# Changing an antibody Fv against a viral CD59 homolog

The target was the surface glycoprotein CD59 homolog of Saimiriine herpesvirus 2.

Target sequence (residues named without a prefix): LQCYNCSHSTMQCTTSTSCTSNLDSCLIAKAGSGVYYRCWKFDDCSFKRISNQLSETQLKYHCCKKNLCNVNKGIEN

Starting Fv (residues marked VH or VL, numbered sequentially along each chain): VH: QVQLVQSGAEVKKPGASVKVSCKASGYTFTDHAMHWVRQAPGQGLEWMGRILPYDGVTKYAPRLQDRVTMTRDTSTSTVYMELSSLRSEDTAVYYCARLLYIGGLKMDYWGQGTTVTVSS VL: DVVMTQSPLSLPVTLGQPASISCKSSQSFVDKEALLFFNWFQQRPGQSPRRLIYEASKRDSGVPDRFSGSGSGTDFTLKISRVEAEDVGVYYCMQALQFPFTFGQGTRLEIK

Modelled complex:
Amino acid sequence: LQCYNCSHSTMQCTTSTSCTSNLDSCLIAKAGSGVYYRCWKFDDCSFKRISNQLSETQLKYHCCKKNLCNVNKGIEN
Amino acid sequence: QVQLVQSGAEVKKPGASVKVSCKASGYTFTDHAMHWVRQAPGQGLEWMGRILPYDGVTKYAPRLQDRVTMTRDTSTSTVYMELSSLRSEDTAVYYCARLLYIGGLKMDYWGQGTTVTVSS
Amino acid sequence: DVVMTQSPLSLPVTLGQPASISCKSSQSFVDKEALLFFNWFQQRPGQSPRRLIYEASKRDSGVPDRFSGSGSGTDFTLKISRVEAEDVGVYYCMQALQFPFTFGQGTRLEIK
Repeated sequence: LQCYNCSHSTMQCTTSTSCTSNLDSCLIAKAGSGVYYRCWKFDDCSFKRISNQLSETQLKYHCCKKNLCNVNKGIEN
Repeated sequence: QVQLVQSGAEVKKPGASVKVSCKASGYTFTDHAMHWVRQAPGQGLEWMGRILPYDGVTKYAPRLQDRVTMTRDTSTSTVYMELSSLRSEDTAVYYCARLLYIGGLKMDYWGQGTTVTVSS
Repeated sequence: DVVMTQSPLSLPVTLGQPASISCKSSQSFVDKEALLFFNWFQQRPGQSPRRLIYEASKRDSGVPDRFSGSGSGTDFTLKISRVEAEDVGVYYCMQALQFPFTFGQGTRLEIK
């Protein structure tokens, strides 16, 4: 699985990585401090788990299972 | 098993800077936020800020924002907290922590603490 | 900043007797989702803090049944049904509703 994987940015992420086999999804998470693009375990795609791991208390997020699917659509507003 | 091991005690003069290290082991260093919390003698806990080791993104408490810098070195799994323009009221024990503040999925883990003494 | 106010600040208790610690928040935890961000921590003498109660009322792993948390809105309570010698330490409430995260002043529990 290939996912976008950038340092926190408000810009479109163009850097990608191959996920390890235990990371079966791509994450995009928007918080007031930035946008996160990472490989992610789909079973951890919940508010509580994302909030603890990123230390963000207000999140909009999406997990998906296709290559490079974690795009910044409709999350910015 | 998760361990957070901090650097040793420091004695500083007012106006100096201190840099405390926190070495993580027993988990994937880049997967979890690292928080810093301090405790002045006989006082309560004060959250100082956190760093995401994955990319170095920080968030600082507004009271300390002008004086605190957090960094990390992923090759050594180590987080650093630097506090500048030290004052006597900065005398405290400084903890790094993989802090849990929501949900019960995993235990929180704390370093052993680093005593920083600022004496005039 | 959200202010967390604990009472009492010092709590001497006879061994085997109950103890009760209050925490009041300057900002209301208005619904069930807000309670996710209310915690109790314990710091035993000479040790680092550890989380004791999460989501206002849920015990962390390894925390004895004698500890219970309750509350909503602005008012929260930690109770120990029968105090044991190992319960000596300082107890802190903590909010993570918003940054910066803030703790109460602490309640020192001692055996009299």

All structures and binding outcomes here were computed, not measured.

## Mutant 1

Our calculations indicated that VH G104L, VH L105Y and VL L97N together favored complex formation, and this mutant became the current lead. In CDR-H3, VH L104 packed against target K48 and N52, where glycine had offered no side chain, while VH Y105 gave up the old leucine's contact with R49. VL N97 gained a backbone hydrogen bond to T57. The gains presumably outweighed the losses, which included contacts to Q53, but no single change could be credited.

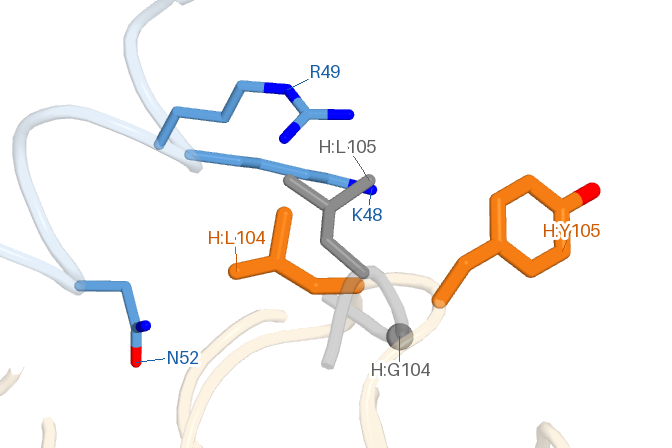
VH G104L and VH L105Y, with old side chains gray, new ones orange, and target K48, R49 and N52 blue. The close-ups each come from a single predicted structure, whose polar contacts are dashed; the text goes by what most predictions agree on, which may be fewer bonds.

## Mutant 2

For the VH H32T, VH Y54Q and VH I102D mutant, predicted affinity fell below that of the current lead. VH D102 formed a salt bridge with R49 but abandoned isoleucine's packing against F47, K48 and N52. VH Q54 lost the hydrogen bond to N5, and VH T32 remained peripheral. One new charge pair apparently could not repay these losses.

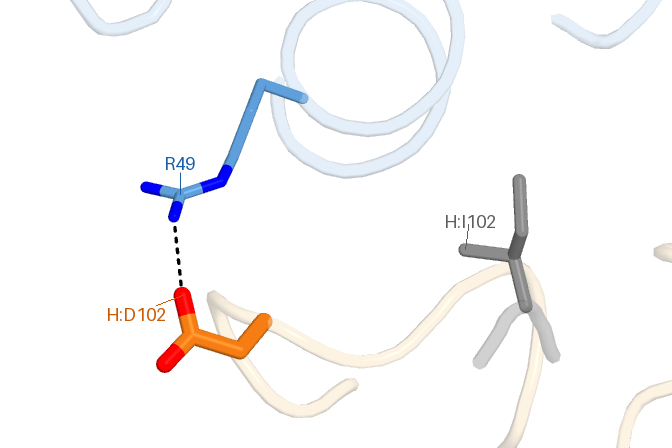
VH I102D beside target R49, with the old binder laid onto the new pose.

## Mutant 3

Relative to the current lead, VH I102F made the predicted interaction stronger, and it was kept. The ring retained K48 and N52 and exchanged F47 for S51, while neighboring VH Y101 gained a backbone hydrogen bond to N52. A broad, nonpolar side chain seemed to suit this helical surface.

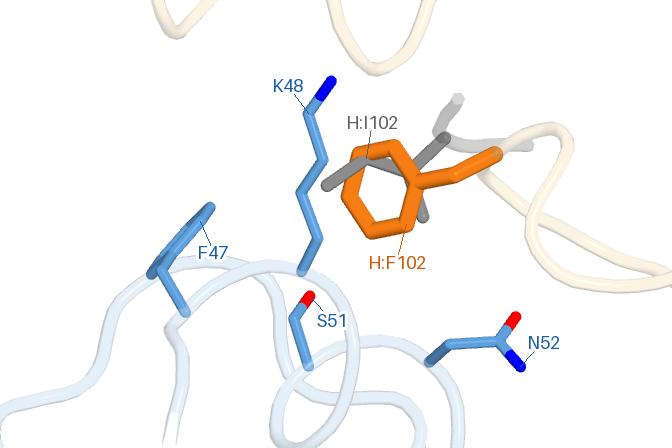
VH I102F with target F47, K48, S51 and N52.

## Mutant 4

Our calculations indicated that VL A96S was neutral toward complex formation, so it was not adopted. Alanine and serine both merely grazed T57 from CDR-L3, and the added hydroxyl found no target partner.

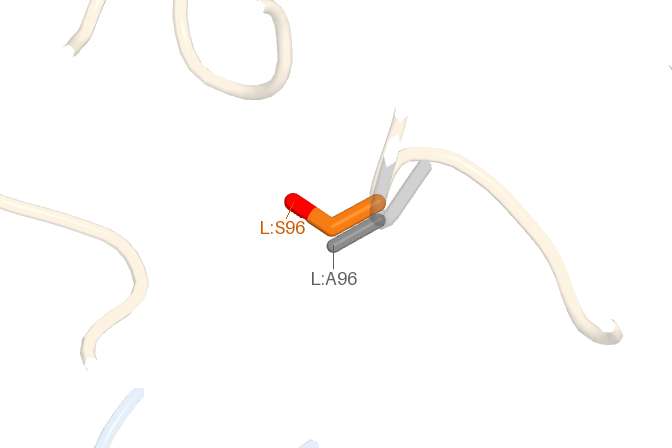
VL A96S, with no target residue close enough to draw.

## Mutant 5

For the VH Y54W mutant, predicted affinity fell far below the current lead's. In CDR-H2, tryptophan lay against C6, S7 and R38, but tyrosine's hydrogen bond to N5 disappeared, as did the salt bridge from VH D55 to R38. The larger ring may have disrupted this polar network.

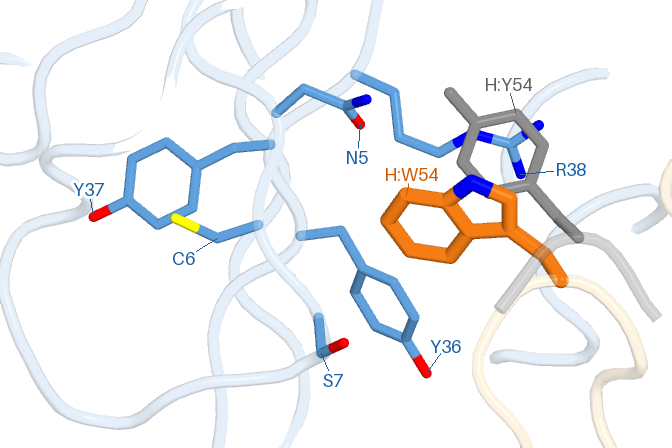
VH Y54W among target N5, C6, S7 and R38.

## Mutant 6

Relative to the current lead, VH D55W, VH Y101T and VH L104Q left the modelled interaction about as strong, and were not kept. VH W55 traded the R38 salt bridge for broad packing and hydrogen bonds to N5 and the C6 backbone. VH T101 hydrogen-bonded to S51 and N52 but no longer reached T57, and VH Q104 lost leucine's packing against K48 and R49. Gains and losses plausibly cancelled.

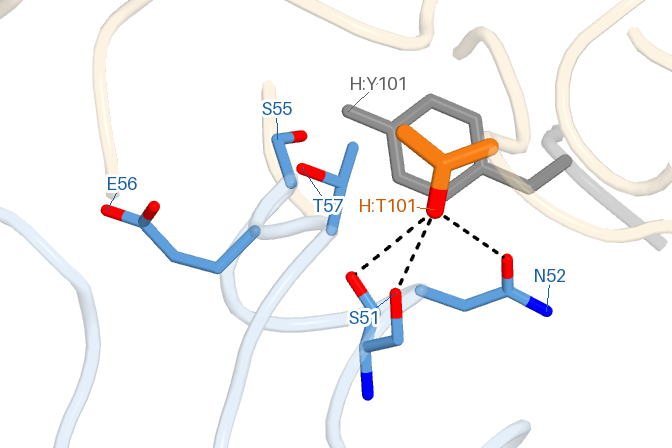
VH Y101T with target S51, N52, S55 and T57.

## Mutant 7

Our calculations indicated that VH L52N, VL F37H and VL F99H disfavored complex formation compared with the current lead. VH N52 replaced hydrophobic contact with Y36 and L54 by hydrogen bonds along Q53 to S55. VL H37 lost F47, and VL H99 stayed marginal. Polar groups must shed water to pair up, which may have made this a poor exchange.

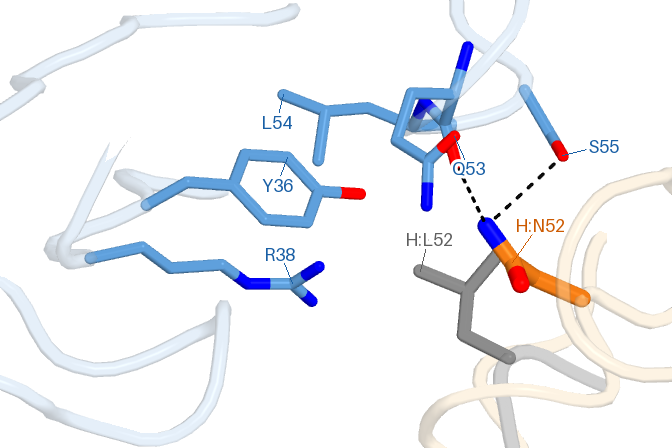
VH L52N with target Y36, Q53, L54 and S55.

## Mutant 8

For the VL F37Y mutant, predicted affinity dropped relative to the current lead. This CDR-L1 tyrosine hydrogen-bonded to S51 and the T57 backbone but lost phenylalanine's contact with F47. The salt bridge from VH K59 to E56 also went. The aromatic contact was probably worth more than the new bonds.

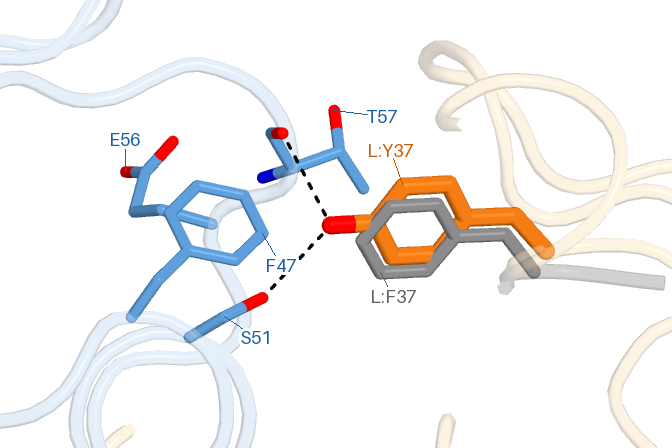
VL F37Y with target F47, S51 and T57.

## Mutant 9

Relative to the current lead, VH D31H, VL F37Y and VL N97H made the predicted interaction neither stronger nor weaker, and were set aside. VL Y37 again lost F47, while VH H31 only brushed the target. VL H97 kept the backbone bond to T57, packed against it and hydrogen-bonded to Q58, perhaps offsetting the tyrosine's cost.

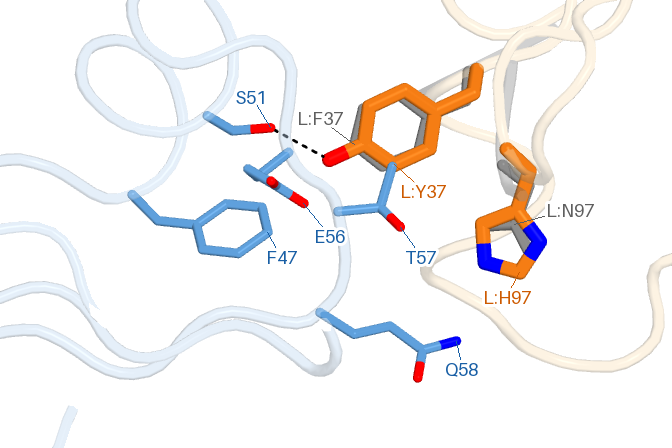
VL F37Y and VL N97H with target F47, S51, T57 and Q58.

## Mutant 10

Our calculations indicated that VL F101H favored complex formation, and it joined the current lead. The CDR-L3 phenylalanine had only skimmed S55, and histidine made no lasting target contact. The contacts did not explain this gain.

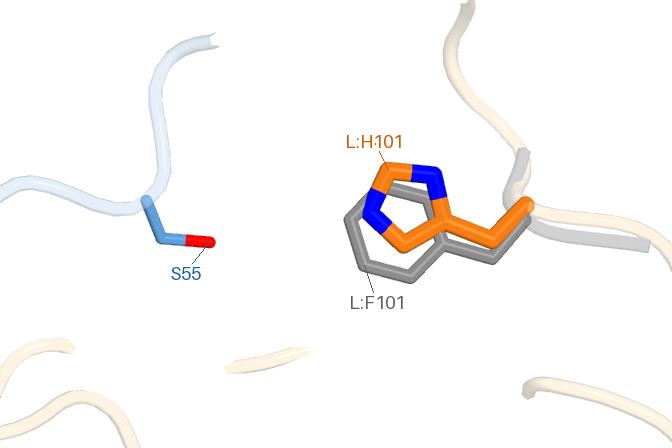
VL F101H near target S55.

## Mutant 11

For the VL E55D mutant, predicted affinity stayed level with the current lead, which kept its glutamate. Both acids formed a salt bridge from CDR-L2 to K48, suggesting that charge mattered more than length.

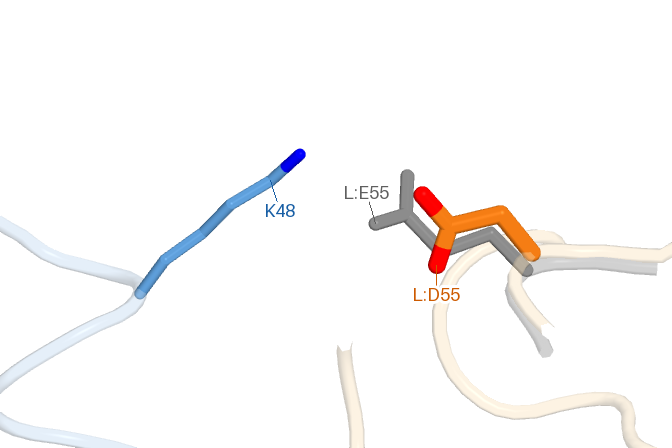
VL E55D beside target K48.

## Mutant 12

Relative to the current lead, VH Y105T, VL F37N and VL E55Y made the predicted interaction much weaker. All three positions disengaged: VH T105 from N52 and Q53, VL N37 from F47 and T57, and VL Y55 from K48. Removing aromatic packing and a salt bridge together likely left the target's helix poorly held.

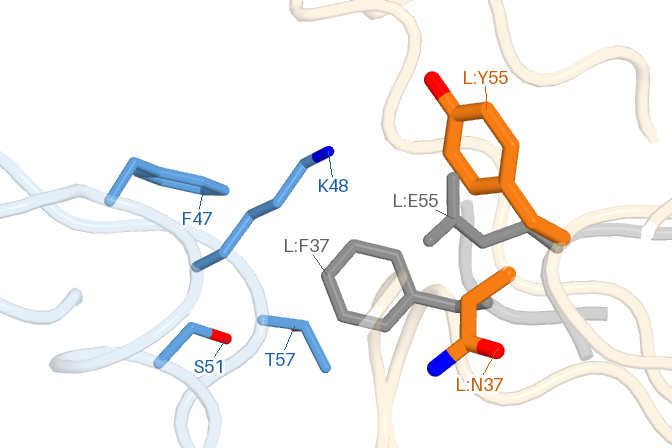
VL F37N and VL E55Y with target F47, K48 and T57.

## Mutant 13

Our calculations indicated that VH A33T disfavored complex formation compared with the current lead. Where alanine had scarcely met the target, this CDR-H1 threonine bonded to the Q53 backbone and rested against S55. However, hydrogen bonds from VH R50 to S55 and VH Y105 to Q53 vanished, so the branched side chain may have displaced existing partners.

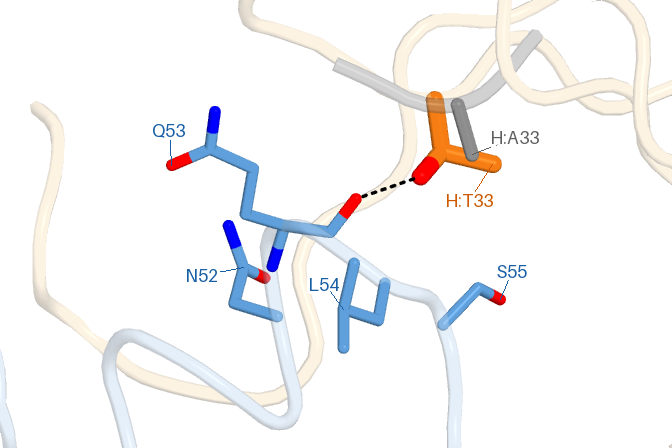
VH A33T with target N52, Q53, L54 and S55.

## Mutant 14

For the VH Y54K mutant, predicted affinity slipped slightly below the current lead's. Lysine lost the contacts with N5 and hardly reached the like-charged R38. Its flexibility might explain why it cost less than the rigid tryptophan.

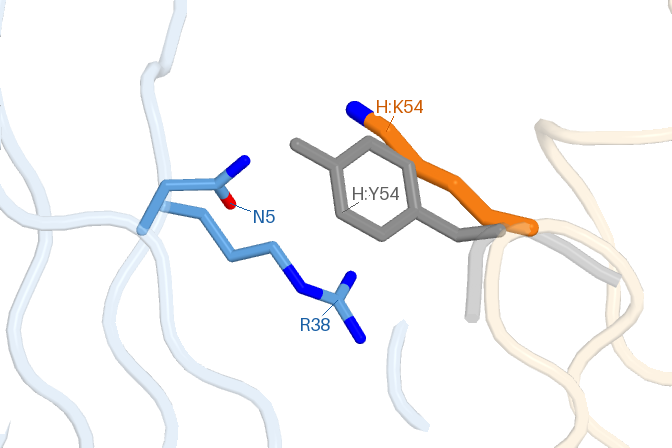
VH Y54K with target N5 and R38.

## Mutant 15

Relative to the current lead, VH L100Q, VH Y101I and VH F102Y made the modelled interaction far weaker. VH Q100 gained packing against N52, and VH Y102 added F47 and a backbone bond to N52. VH I101 lost both T57 and the hydrogen bond to S55. Threonine had lost those too in the neutral mutant 6, so the contacts did not readily explain so large a drop.

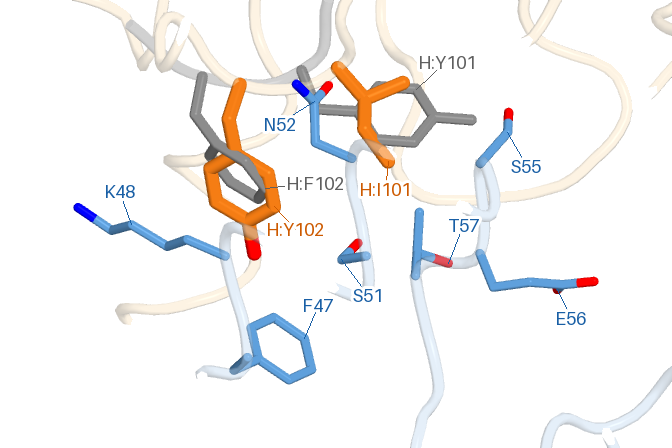
VH Y101I and VH F102Y with target F47, N52, S55 and T57.

## Mutant 16

Our calculations indicated that VH Y105D was neutral toward complex formation, and the current lead stood. Aspartate lost tyrosine's packing against N52 and its hydrogen bond to Q53. Either those contacts were dispensable, or new bonds, such as one from the VH D31 backbone to Q53, compensated.

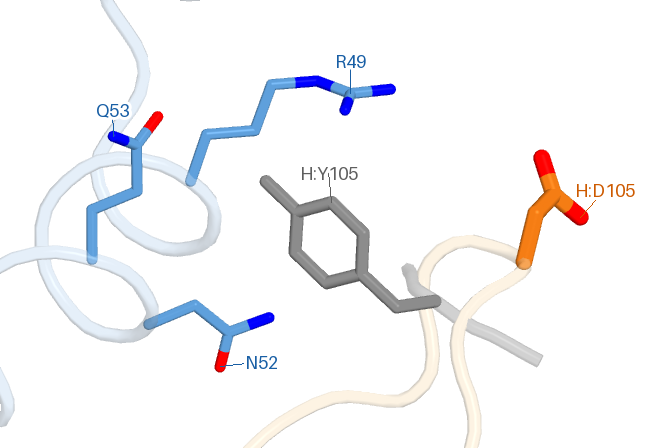
VH Y105D with target R49, N52 and Q53.

## Mutant 17

For the VH L100T, VL F37S and VL E55Y mutant, predicted affinity fell steeply from the current lead's. VH T100 stayed at the fringe of N52, but VL S37 gave up packing against F47 and T57, and VL Y55 lost the K48 salt bridge. The echo of mutant 12 implicated this VL pair without separating its members.

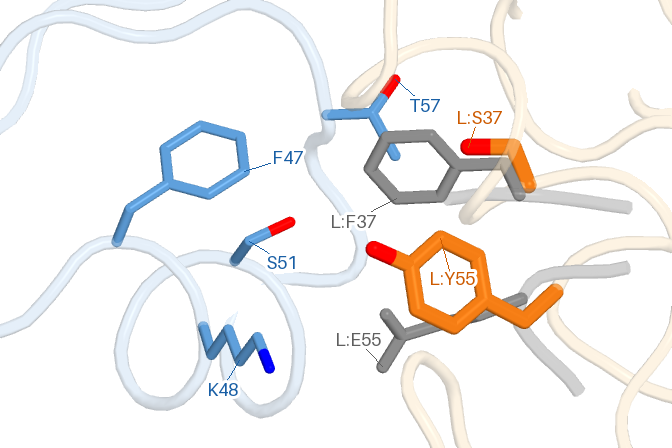
VL F37S and VL E55Y with target F47, K48 and T57.

## Mutant 18

Relative to the current lead, VH K59Y made the predicted interaction neither stronger nor weaker, and it was not kept. Tyrosine exchanged lysine's salt bridge with E56 for packing against S33, suggesting that this CDR-H2 bridge was replaceable.

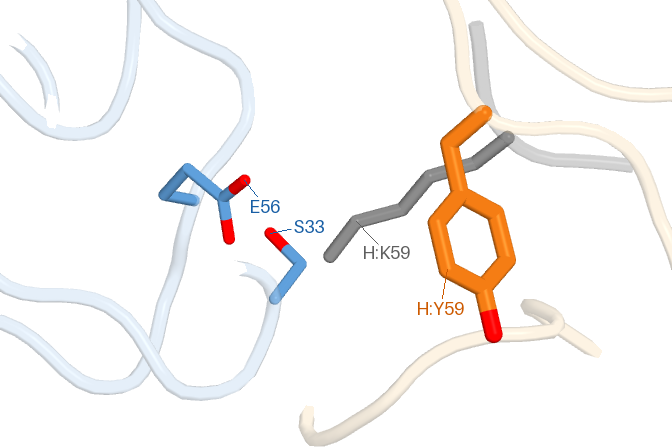
VH K59Y with target S33 and E56.

## What the predictions favored

The best design carried VH I102F, VH G104L, VH L105Y, VL L97N and VL F101H, from mutants 1, 3 and 10. Its predicted binding was far better than the starting Fv's, with moderate confidence in the modelled interface.

Final Fv: VH: QVQLVQSGAEVKKPGASVKVSCKASGYTFTDHAMHWVRQAPGQGLEWMGRILPYDGVTKYAPRLQDRVTMTRDTSTSTVYMELSSLRSEDTAVYYCARLLYFGLYKMDYWGQGTTVTVSS VL: DVVMTQSPLSLPVTLGQPASISCKSSQSFVDKEALLFFNWFQQRPGQSPRRLIYEASKRDSGVPDRFSGSGSGTDFTLKISRVEAEDVGVYYCMQANQFPHTFGQGTRLEIK

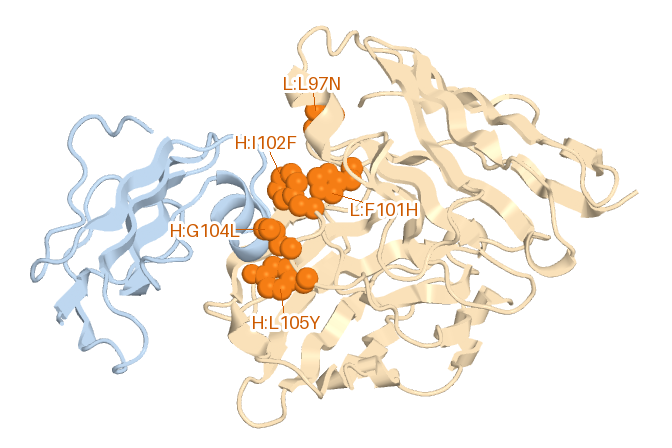
The final complex, with the target pale blue, the binder pale orange and side chains differing from the start as orange spheres.

The predictions favored nonpolar cover for the target's helix, with aromatic VH F102 over K48, S51 and N52, and VL F37 spanning F47 and nearby T57. An acid at VL position 55, either glutamate or aspartate, paired with K48. VH Y101, VH L104 and VL N97 extended this patch, although none was tested alone. In CDR-H2, the models preferred VH Y54 against N5 and R38, and the best design retained hydrophobic VH L52 against Y36 and L54 and positive VH R50 against E56. VH K59 and VH Y105 each tolerated a replacement.

The predictions disfavored tryptophan and, mildly, lysine at VH position 54, threonine at VH position 33, a lone change to tyrosine at VL position 37, and especially combinations that removed both VL F37 and VL E55. Extra hydrogen bonds generally brought no predicted gain when they came at the expense of nonpolar packing.